Client: The target is a leucine-rich repeat-containing N-terminal plant-type domain-containing protein from rosids.

Target sequence: MVTSSTLSNAGDALNKLHANLLDPYGVLQSWDPTLVNPCTWFHVTCNNDNSVIRVDLGNAALSGQLVPQLGQLKNLQYLELYGNNISGPIPSDIGNLTNLVSLDLYLNNFTGPIPDSLGRLTKLRFLYE

Starting minibinder: MNEEKLKKKDKKFLKDAEKLAKKYKKDQMKEFFKELKKLVKKYGYKANFLLTGDNSSILLSVAPEKDKYILVAFDVKDDKIVKDLINAYEIEEE

Predicted starting complex, target first:
Amino acid sequence: MVTSSTLSNAGDALNKLHANLLDPYGVLQSWDPTLVNPCTWFHVTCNNDNSVIRVDLGNAALSGQLVPQLGQLKNLQYLELYGNNISGPIPSDIGNLTNLVSLDLYLNNFTGPIPDSLGRLTKLRFLYE
Amino acid sequence: MNEEKLKKKDKKFLKDAEKLAKKYKKDQMKEFFKELKKLVKKYGYKANFLLTGDNSSILLSVAPEKDKYILVAFDVKDDKIVKDLINAYEIEEE
């Protein structure tokens, strides 16, 4: 009864993403908003301090659009969304993810323009292939 | 960010890419993209490309050296393809 108000900021952001995506294969079915800790969710990886550092959703047949709340994942290092049917703009809020090392958005249906805020991502290292 | 703080090869690449982009109109982004890939290969870069689904933008990430990255966009503005250097490494000052 009490614990729903204690969901982490990261859990709230990922729940908003889940609500905005269409997930026909149930890749996100473990993303349970009643759980206090998103670190138990499949495709979510946390560090030892229970901060989300990876979201791995490549080739998952997801569609719909990203959400600005992704910018709340302040410790995120890897955002892998390649090979889906995600549409709409790339949210400028992704520029808030200043610890991001890898951002893979290719093979989707995003629209332009490319947000200038990506220039804030000084740690970004693209993996090629 | 100013391109002047890049190594000479990388500055020349960005100038060549901008010159290439000027040859194309907004409805020729796919044709530009093909030639841009050839230019990247000519320079020997490891690179990732994102062409948006509406063909209005390319995000190009190149790694001229280990831990040195250039992030550049090509967006449609006013019927033209326009280069925007989003982020890049800087040569250390002496």
């Amino acid at each position: 009864m009490v614990t729903s108000s204690t969901l982490s900021n990261a859990g709230d952001a990922l729940n908003k993403l889940h609500a905005n995506l269409l997930d026909p294969y149930g890749v996100l079915q473990s993303w349970d908003p009643t759980l206090v800790n998103p670190c138990t969710w499949f495709h979510v990886t946390c560090n030892n301090d229970n901060s989300v550092i990876r979201v791995d959703l490549g080739n998952a047949a997801l569609s719909g659009q990203l959400v600005p709340q992704l910018g709340q994942l302040k410790n995120l290092q890897y955002l892998e969304l390649y090979g889906n049917n995600i549409s709409g703009p790339i949210p400028s809020d992704i520029g808030n993810l200043t610890n991001l090392v890898s951002l893979d958005l290719y093979l989707n249906n995003f629209t332009g323009p490319i947000p200038d805020s990506l220039g804030r991502l000084t740690k970004l290292r693209f993996l090629y292939e | 960010m100013n391109e002047e703080k890049l190594k000479k090869k990388d500055k020349k690449f960005l100038k060549d890419a901008e010159k290439l982009a000027k040859k194309y109109k907004k409805d020729q982004m796919k044709e530009f993209f093909k030639e841009l890939k050839k230019l990247v290969k000519k320079y020997g870069y490891k690179a990732n490309f994102l062409l948006t689904g509406d063909n209005s933008s390319i995000l190009l990430s190149v790694a001229p050296e280990k831990d040195k990255y250039i992030l550049v966009a090509f967006d449609v503005k006013d019927d033209k393809i326009v280069k925007d250097l989003i982020n890049a490494y800087e040569i250390e000052e002496e």

Consultant: Every structure and binding outcome here is a computed prediction rather than a measurement.

Client: The first step is L59->F, where the binder's leucine packs against target I114. Does it compromise predicted binding?

Consultant: Yes, severely. No reliable pose emerges, perhaps because a rigid ring cannot fit the leucine's space. The starting design remains the current lead.

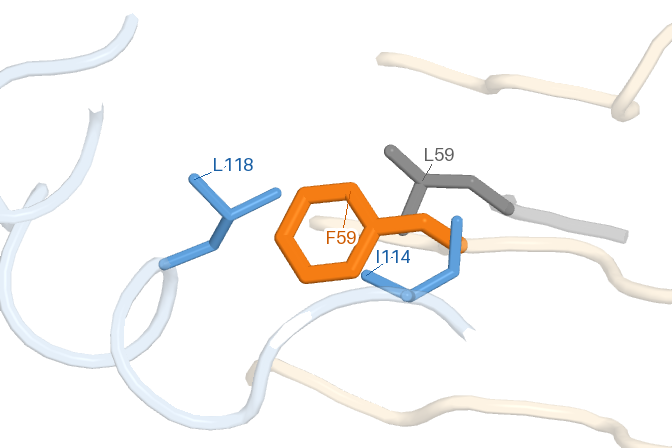
Binder L59->F near target I114 and L118, with old side chains gray, new ones orange and target residues blue. Each close-up shows one of several predicted models, with close polar atoms joined by dashes; the text follows the consensus of the predictions, so the two can differ.

Client: Binder I86 rests on target L118, and binder N87 hydrogen-bonds to the backbone of target G119. What verdict would you give I86->Q + N87->H?

Consultant: Very unfavourable; predicted binding drops sharply, with no dependable pose. Losing a hydrophobic contact or disturbing the hydrogen bond could each be responsible.

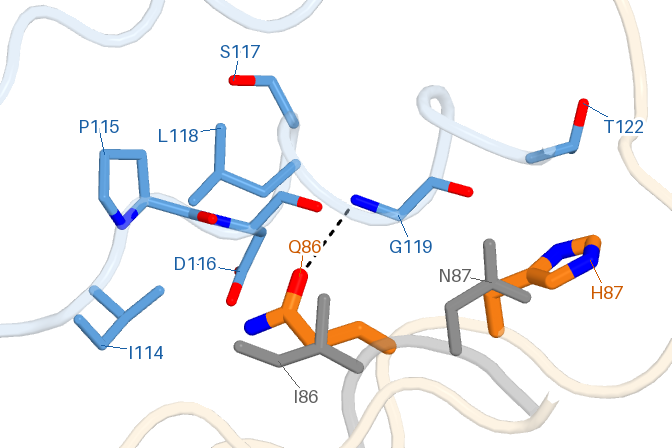
Binder I86->Q + N87->H near target L118 and G119.

Client: Evaluate I86->L + I91->V. The first isoleucine contacts target L118, while the second, in a loop, has no consistent partner.

Consultant: A better binder, as predicted, and it becomes the current lead. L86 only grazes target I114, P115, D116, L118 and G119, and V91 has no stable contact. The contacts don't explain the gain, and neither substitution can be credited alone.

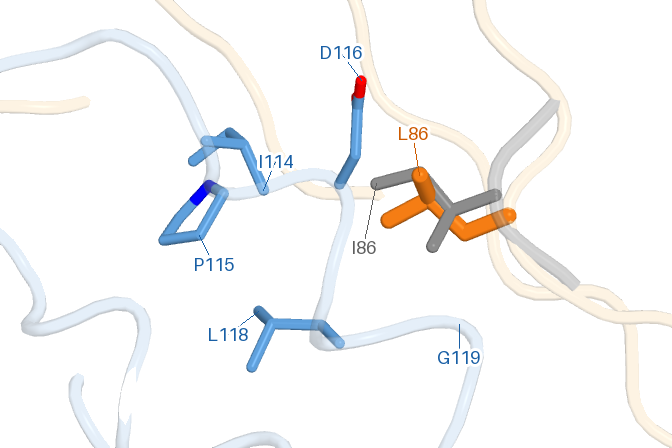
Binder I86->L near target I114, P115, D116, L118 and G119.

Client: N48, on the binder's first strand, lies against target F126 and Y128. Is the effect of N48->K on affinity positive, negative or null?

Consultant: Positive in the prediction, so K48 joins the current lead. Its long side chain packs on F126. Elsewhere, binder Y89 now contacts target T122 and L124 and hydrogen-bonds to the L124 backbone, suggesting that the binder seats better overall.

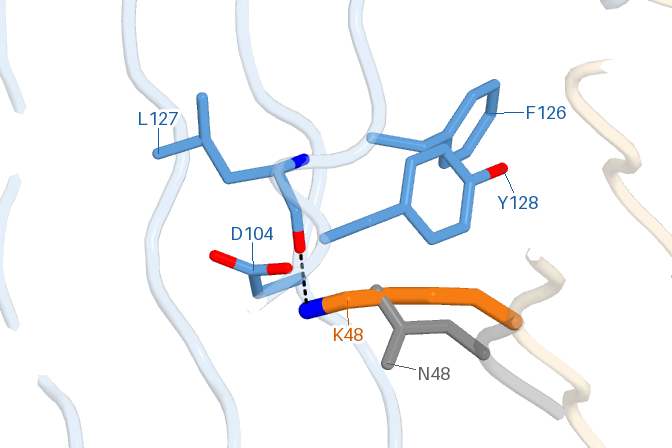
Binder N48->K near target D104, F126 and Y128.

Client: Binder L50 covers target L105 and Y106, and binder S57 touches target I114. Is L50->N + S57->T likely to be harmful?

Consultant: Yes, it is predicted to be very harmful, leaving no credible pose. Asparagine may suit that hydrophobic patch poorly, or threonine's extra methyl may crowd I114.

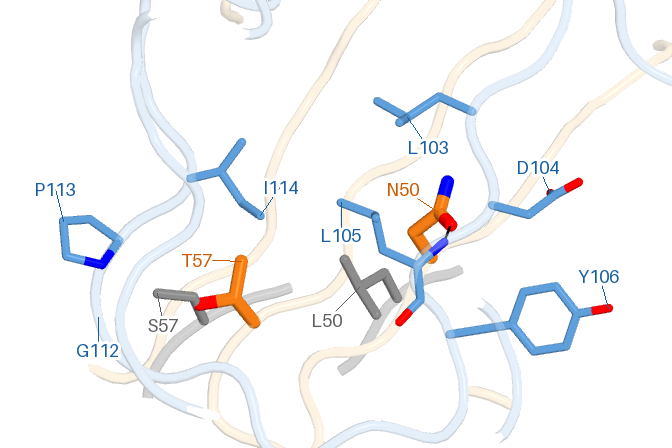
Binder L50->N + S57->T near target L105, Y106 and I114.

Client: Binder Y69 packs against target R125, and binder L86 skims the target stretch around D116. Does Y69->R + L86->R compromise binding relative to the current lead?

Consultant: Yes, predicted binding is far weaker. R86 gains a salt bridge to target D116 and hydrogen bonds to the I114 and P115 backbone. However, R69 puts a positive charge against R125, and the binder's T52 and S56 lose their hold on target F110 to G112. Those costs may outweigh the new bonds.

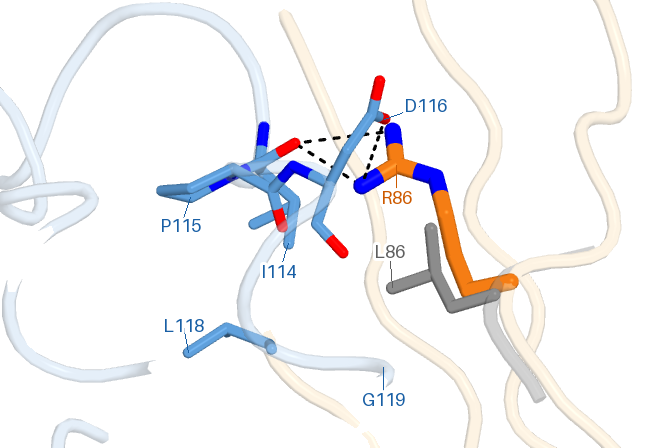
Binder L86->R near target I114, P115 and D116.

Client: Binder D67 forms a salt bridge with target R125, the residue Y69 rests on. What is your verdict on D67->F + Y69->V?

Consultant: Strongly unfavourable; the prediction finds no convincing pose. Both contacts with R125 change at once, so the cause is uncertain, though valine plainly lacks tyrosine's reach.

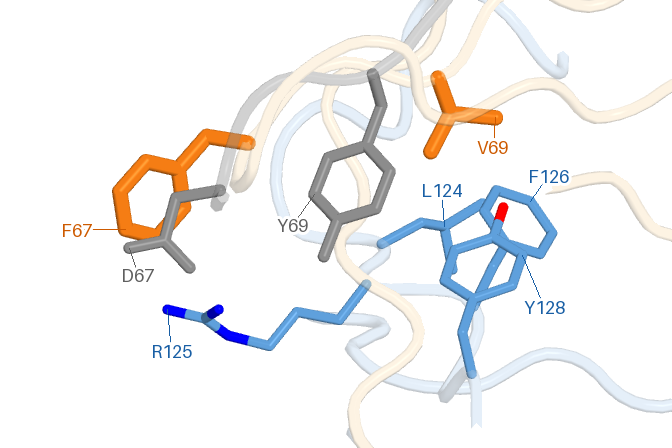
Binder D67->F + Y69->V, overlaid on the earlier pose, near target R125 and F126.

Client: E93, in the binder's tail, just brushes target R125. Is E93->Q better, worse or equivalent?

Consultant: Equivalent in the prediction, so the current lead keeps E93. Glutamine makes the same glancing contact, suggesting that this charge contributes little.

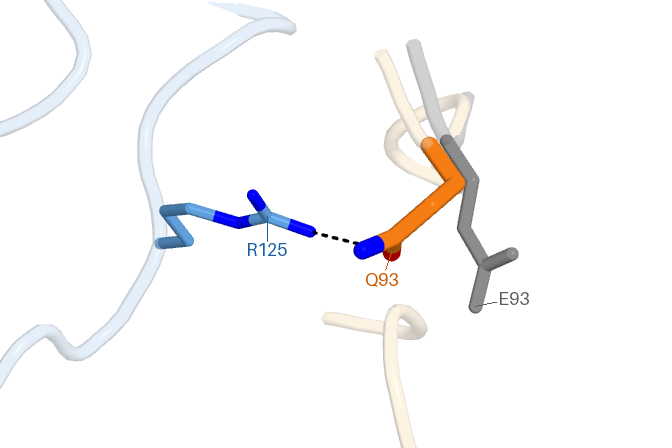
Binder E93->Q near target R125.

Client: Binder D67 pairs with target R125, while binder D75 packs on target P113 and hydrogen-bonds to the I114 backbone. What is the effect of D67->V + D75->F on affinity?

Consultant: Strongly negative, as modelled, with no trustworthy pose. Phenylalanine's side chain cannot make that hydrogen bond, which is a plausible cause, but the valine may also contribute.

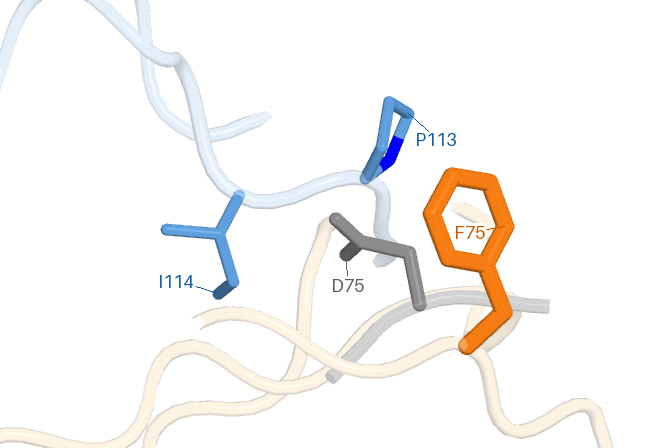
Binder D75->F, overlaid on the earlier pose, near target P113 and I114.

Client: Binder K46 lies against target Y128. Is K46->W likely to hurt?

Consultant: Yes, it is expected to be harmful. The tryptophan contacts target F126 instead. Binder Y69 moves from target R125 to T122, and binder Y89 loses its T122 contact and L124 hydrogen bond. The bulky ring seems to unsettle this end of the interface.

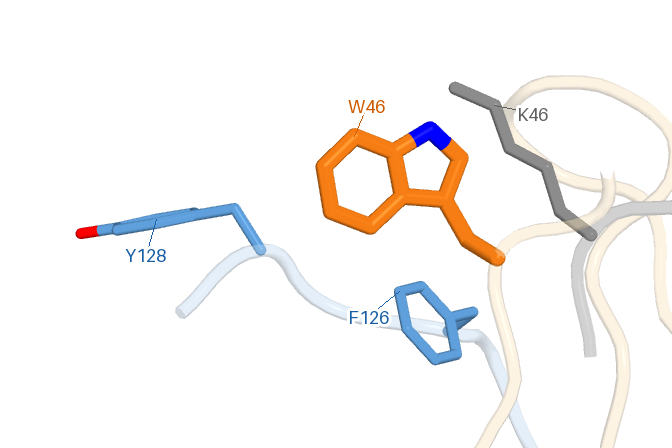
Binder K46->W near target F126 and Y128.

Client: Does Y69->E + L86->S compromise binding? The tyrosine sits on target R125, and the leucine lightly touches target I114 and L118, among others.

Consultant: Yes, badly, according to the prediction, and no clear pose remains. Glutamate might seem a natural partner for arginine, but the pair removes both an aromatic and an aliphatic surface, and either could matter.

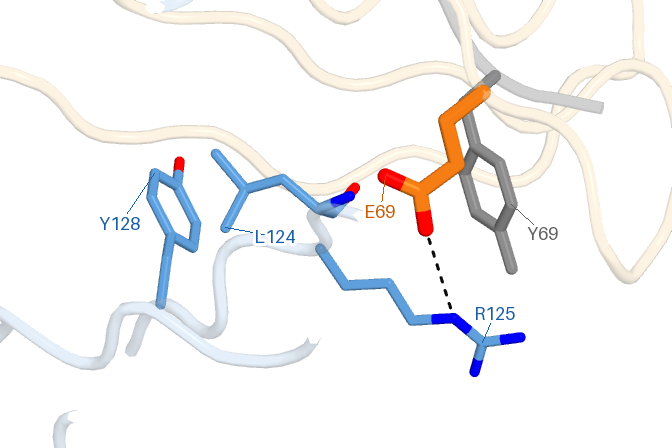
Binder Y69->E near target L124, R125 and Y128.

Client: D54, in a binder loop, sits against target T111. How would you judge D54->A?

Consultant: Very unfavourable; computed binding falls steeply. Alanine makes no lasting contact. The binder's T52 leaves target F110, S56 loses its hydrogen bond to G112, and L71 leaves L118. Binder S57 picks up a bond to G112 and E90 a contact with T122, apparently too little to compensate. The aspartate probably helps shape this loop.

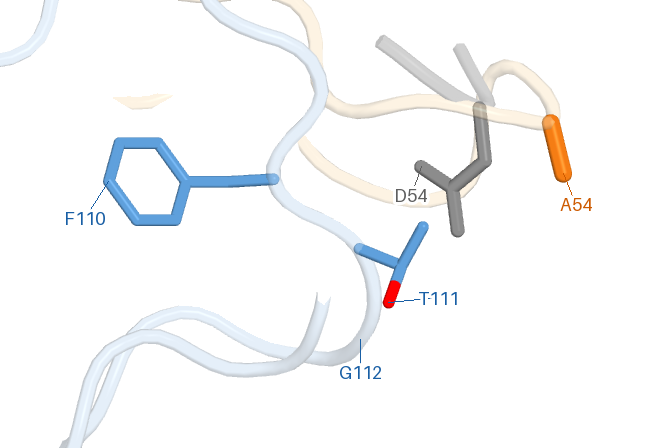
Binder D54->A near target F110, T111 and G112.

Client: Evaluate L59->I, at the binder leucine that packs on target I114.

Consultant: A much worse binder in the prediction. Isoleucine still contacts I114, but binder Y89 loses its grip on target T122 and L124. Taken with the phenylalanine result, this suggests that position 59 needs leucine's particular shape as well as its hydrophobicity.

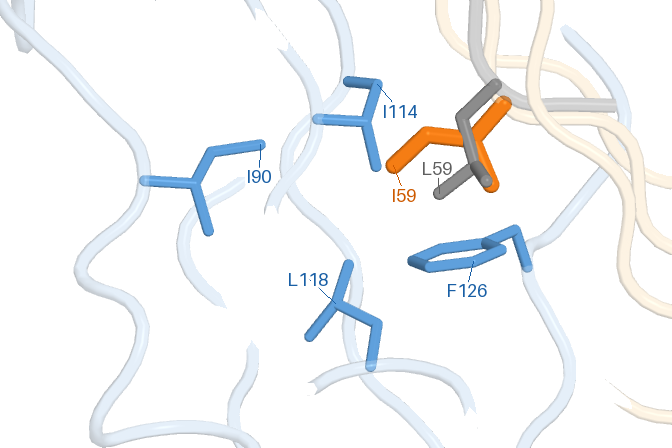
Binder L59->I near target I114, L118 and F126.

Client: Binder D54 contacts target T111, and binder E90 grazes target T122. Is the effect of D54->L + E90->D positive, negative or null?

Consultant: Strongly negative, as computed. The pose shifts, L54 only brushes target N108, and D90 has no regular partner. Binder T52 loses target F110 and T111, and binder G53 loses its backbone hydrogen bond to F110. This echoes the loop's response to alanine, although D90 may share the blame.

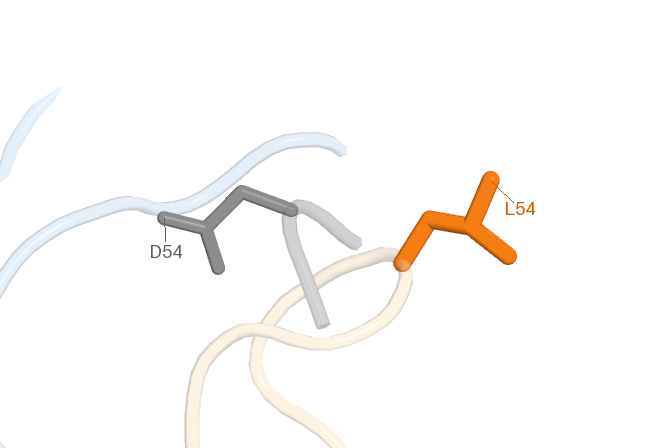
Binder D54->L, with the old binder overlaid on the new pose and no target residue close enough to draw.

Client: V62, on the binder's second strand, has no consistent target contact. Is V62->I likely to be harmful?

Consultant: Yes, the prediction is weaker. Isoleucine makes only a faint contact with target F126, which doesn't explain the decline.

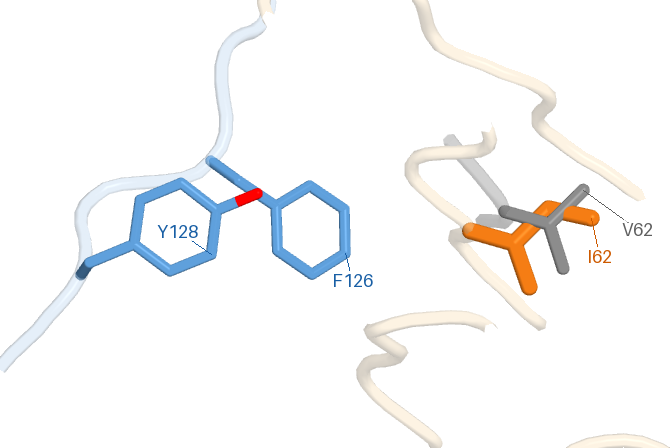
Binder V62->I near target F126 and Y128.

Client: Does Y69->D alone, replacing the ring that lies on target R125, compromise binding?

Consultant: Yes, the predicted loss is large. Aspartate merely skims target L124, R125, F126 and Y128, and binder V91 loses a contact it has by now made with target K123. With the substitution isolated, it appears that an opposite charge cannot replace tyrosine's broad packing surface.

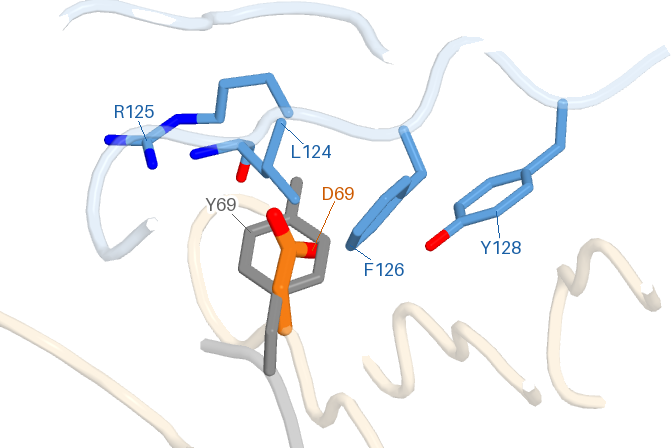
Binder Y69->D near target L124, R125, F126 and Y128.

Client: Binder D75 holds target P113 and the I114 backbone, while binder Y89 holds target T122 and L124. What verdict would you give D75->L + Y89->A?

Consultant: Very unfavourable; modelled binding goes far down. Neither new residue keeps a stable contact. Binder Y69 trades target R125 for a hydrogen bond to the L121 backbone, and binder T52 and S56 lose contacts too. Removing two backbone hydrogen bonds together probably loosens the whole interface.

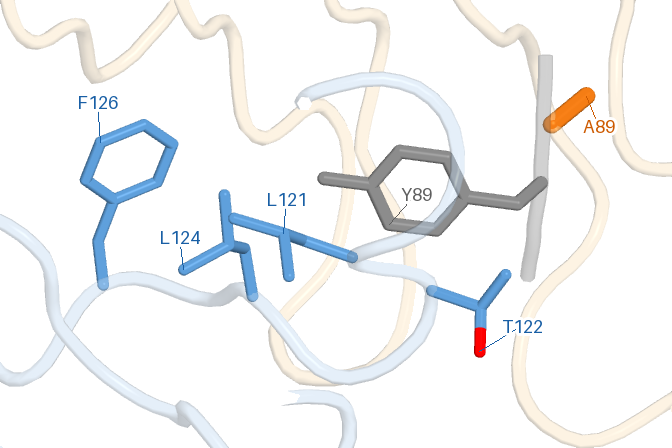
Binder Y89->A near target L121, T122 and L124.

Client: Evaluate D67->Y, at the aspartate that forms a salt bridge with target R125.

Consultant: A better binder by prediction, and it becomes the current lead. Y67 only brushes R125, but binder Y69 gains a hydrogen bond to the target's F126 backbone, and the backbone of binder E92 gains one to R125. The benefit seems indirect. The salt bridge looks dispensable, so the earlier losses with F67 and V67 may owe more to their partner substitutions.

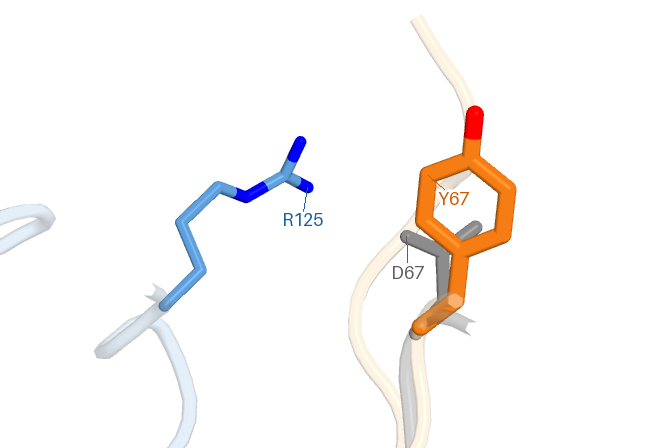
Binder D67->Y near target R125.

Client: Binder Y89 packs on target T122 and L124 and hydrogen-bonds to the L124 backbone. What is the effect of Y89->F on affinity?

Consultant: Strongly negative in the prediction, with no reliable pose. Only the hydroxyl is removed, which points to its hydrogen bond as an important anchor.

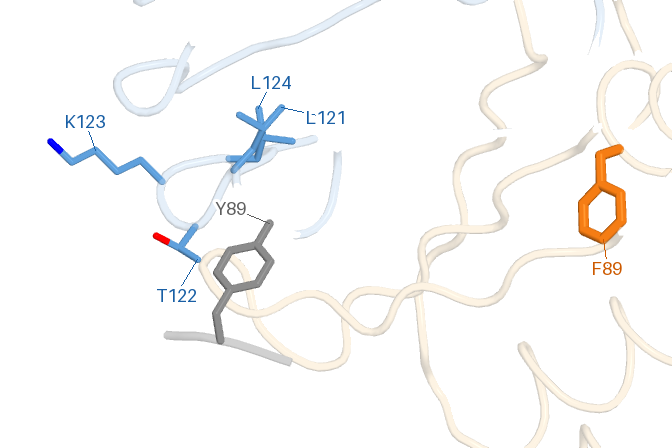
Binder Y89->F, overlaid on the earlier pose, near target T122 and L124.

Client: Which design is best overall?

Consultant: The one carrying N48->K + D67->Y + I86->L + I91->V. It has a confidently modelled interface and is predicted to bind far better than the start.

Final sequence: MNEEKLKKKDKKFLKDAEKLAKKYKKDQMKEFFKELKKLVKKYGYKAKFLLTGDNSSILLSVAPEKYKYILVAFDVKDDKIVKDLLNAYEVEEE

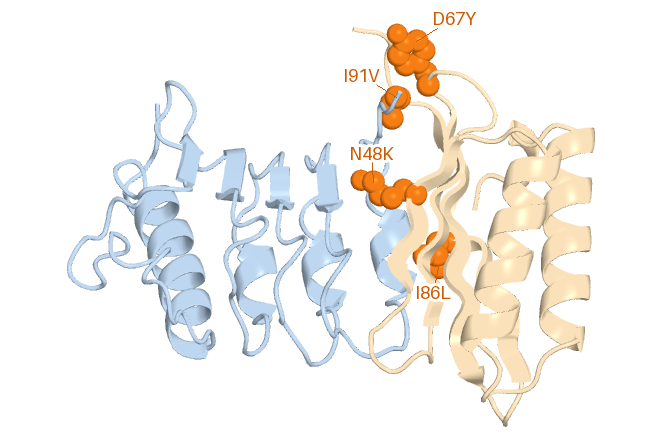
The whole final complex, with the target pale blue, the binder pale orange and the changed side chains as orange spheres.

Client: What does this target want from a binder?

Consultant: The predictions favor well-fitted packing, pinned by hydrogen bonds to the target's backbone. On the binder, they favor leucine at 59 against target I114, aspartate at 54 in the loop along target F110 to G112, tyrosine at 69 against target R125 and F126, and tyrosine at 89, with its hydroxyl, at target L124. They also favor tyrosine at 67 and lysines at 46 and 48, by target Y128 and F126; in the final model, K48 also forms a salt bridge with target D104.

Binder L50, S57, D75, L86 and N87 look worth keeping, though that evidence comes only from paired substitutions. Position 93 tolerates glutamine. The predictions argue against added bulk at 46 or 62, reshaping the leucine at 59, hydrophobic replacements at 54, and giving up either anchoring tyrosine, even for a charge that looks complementary.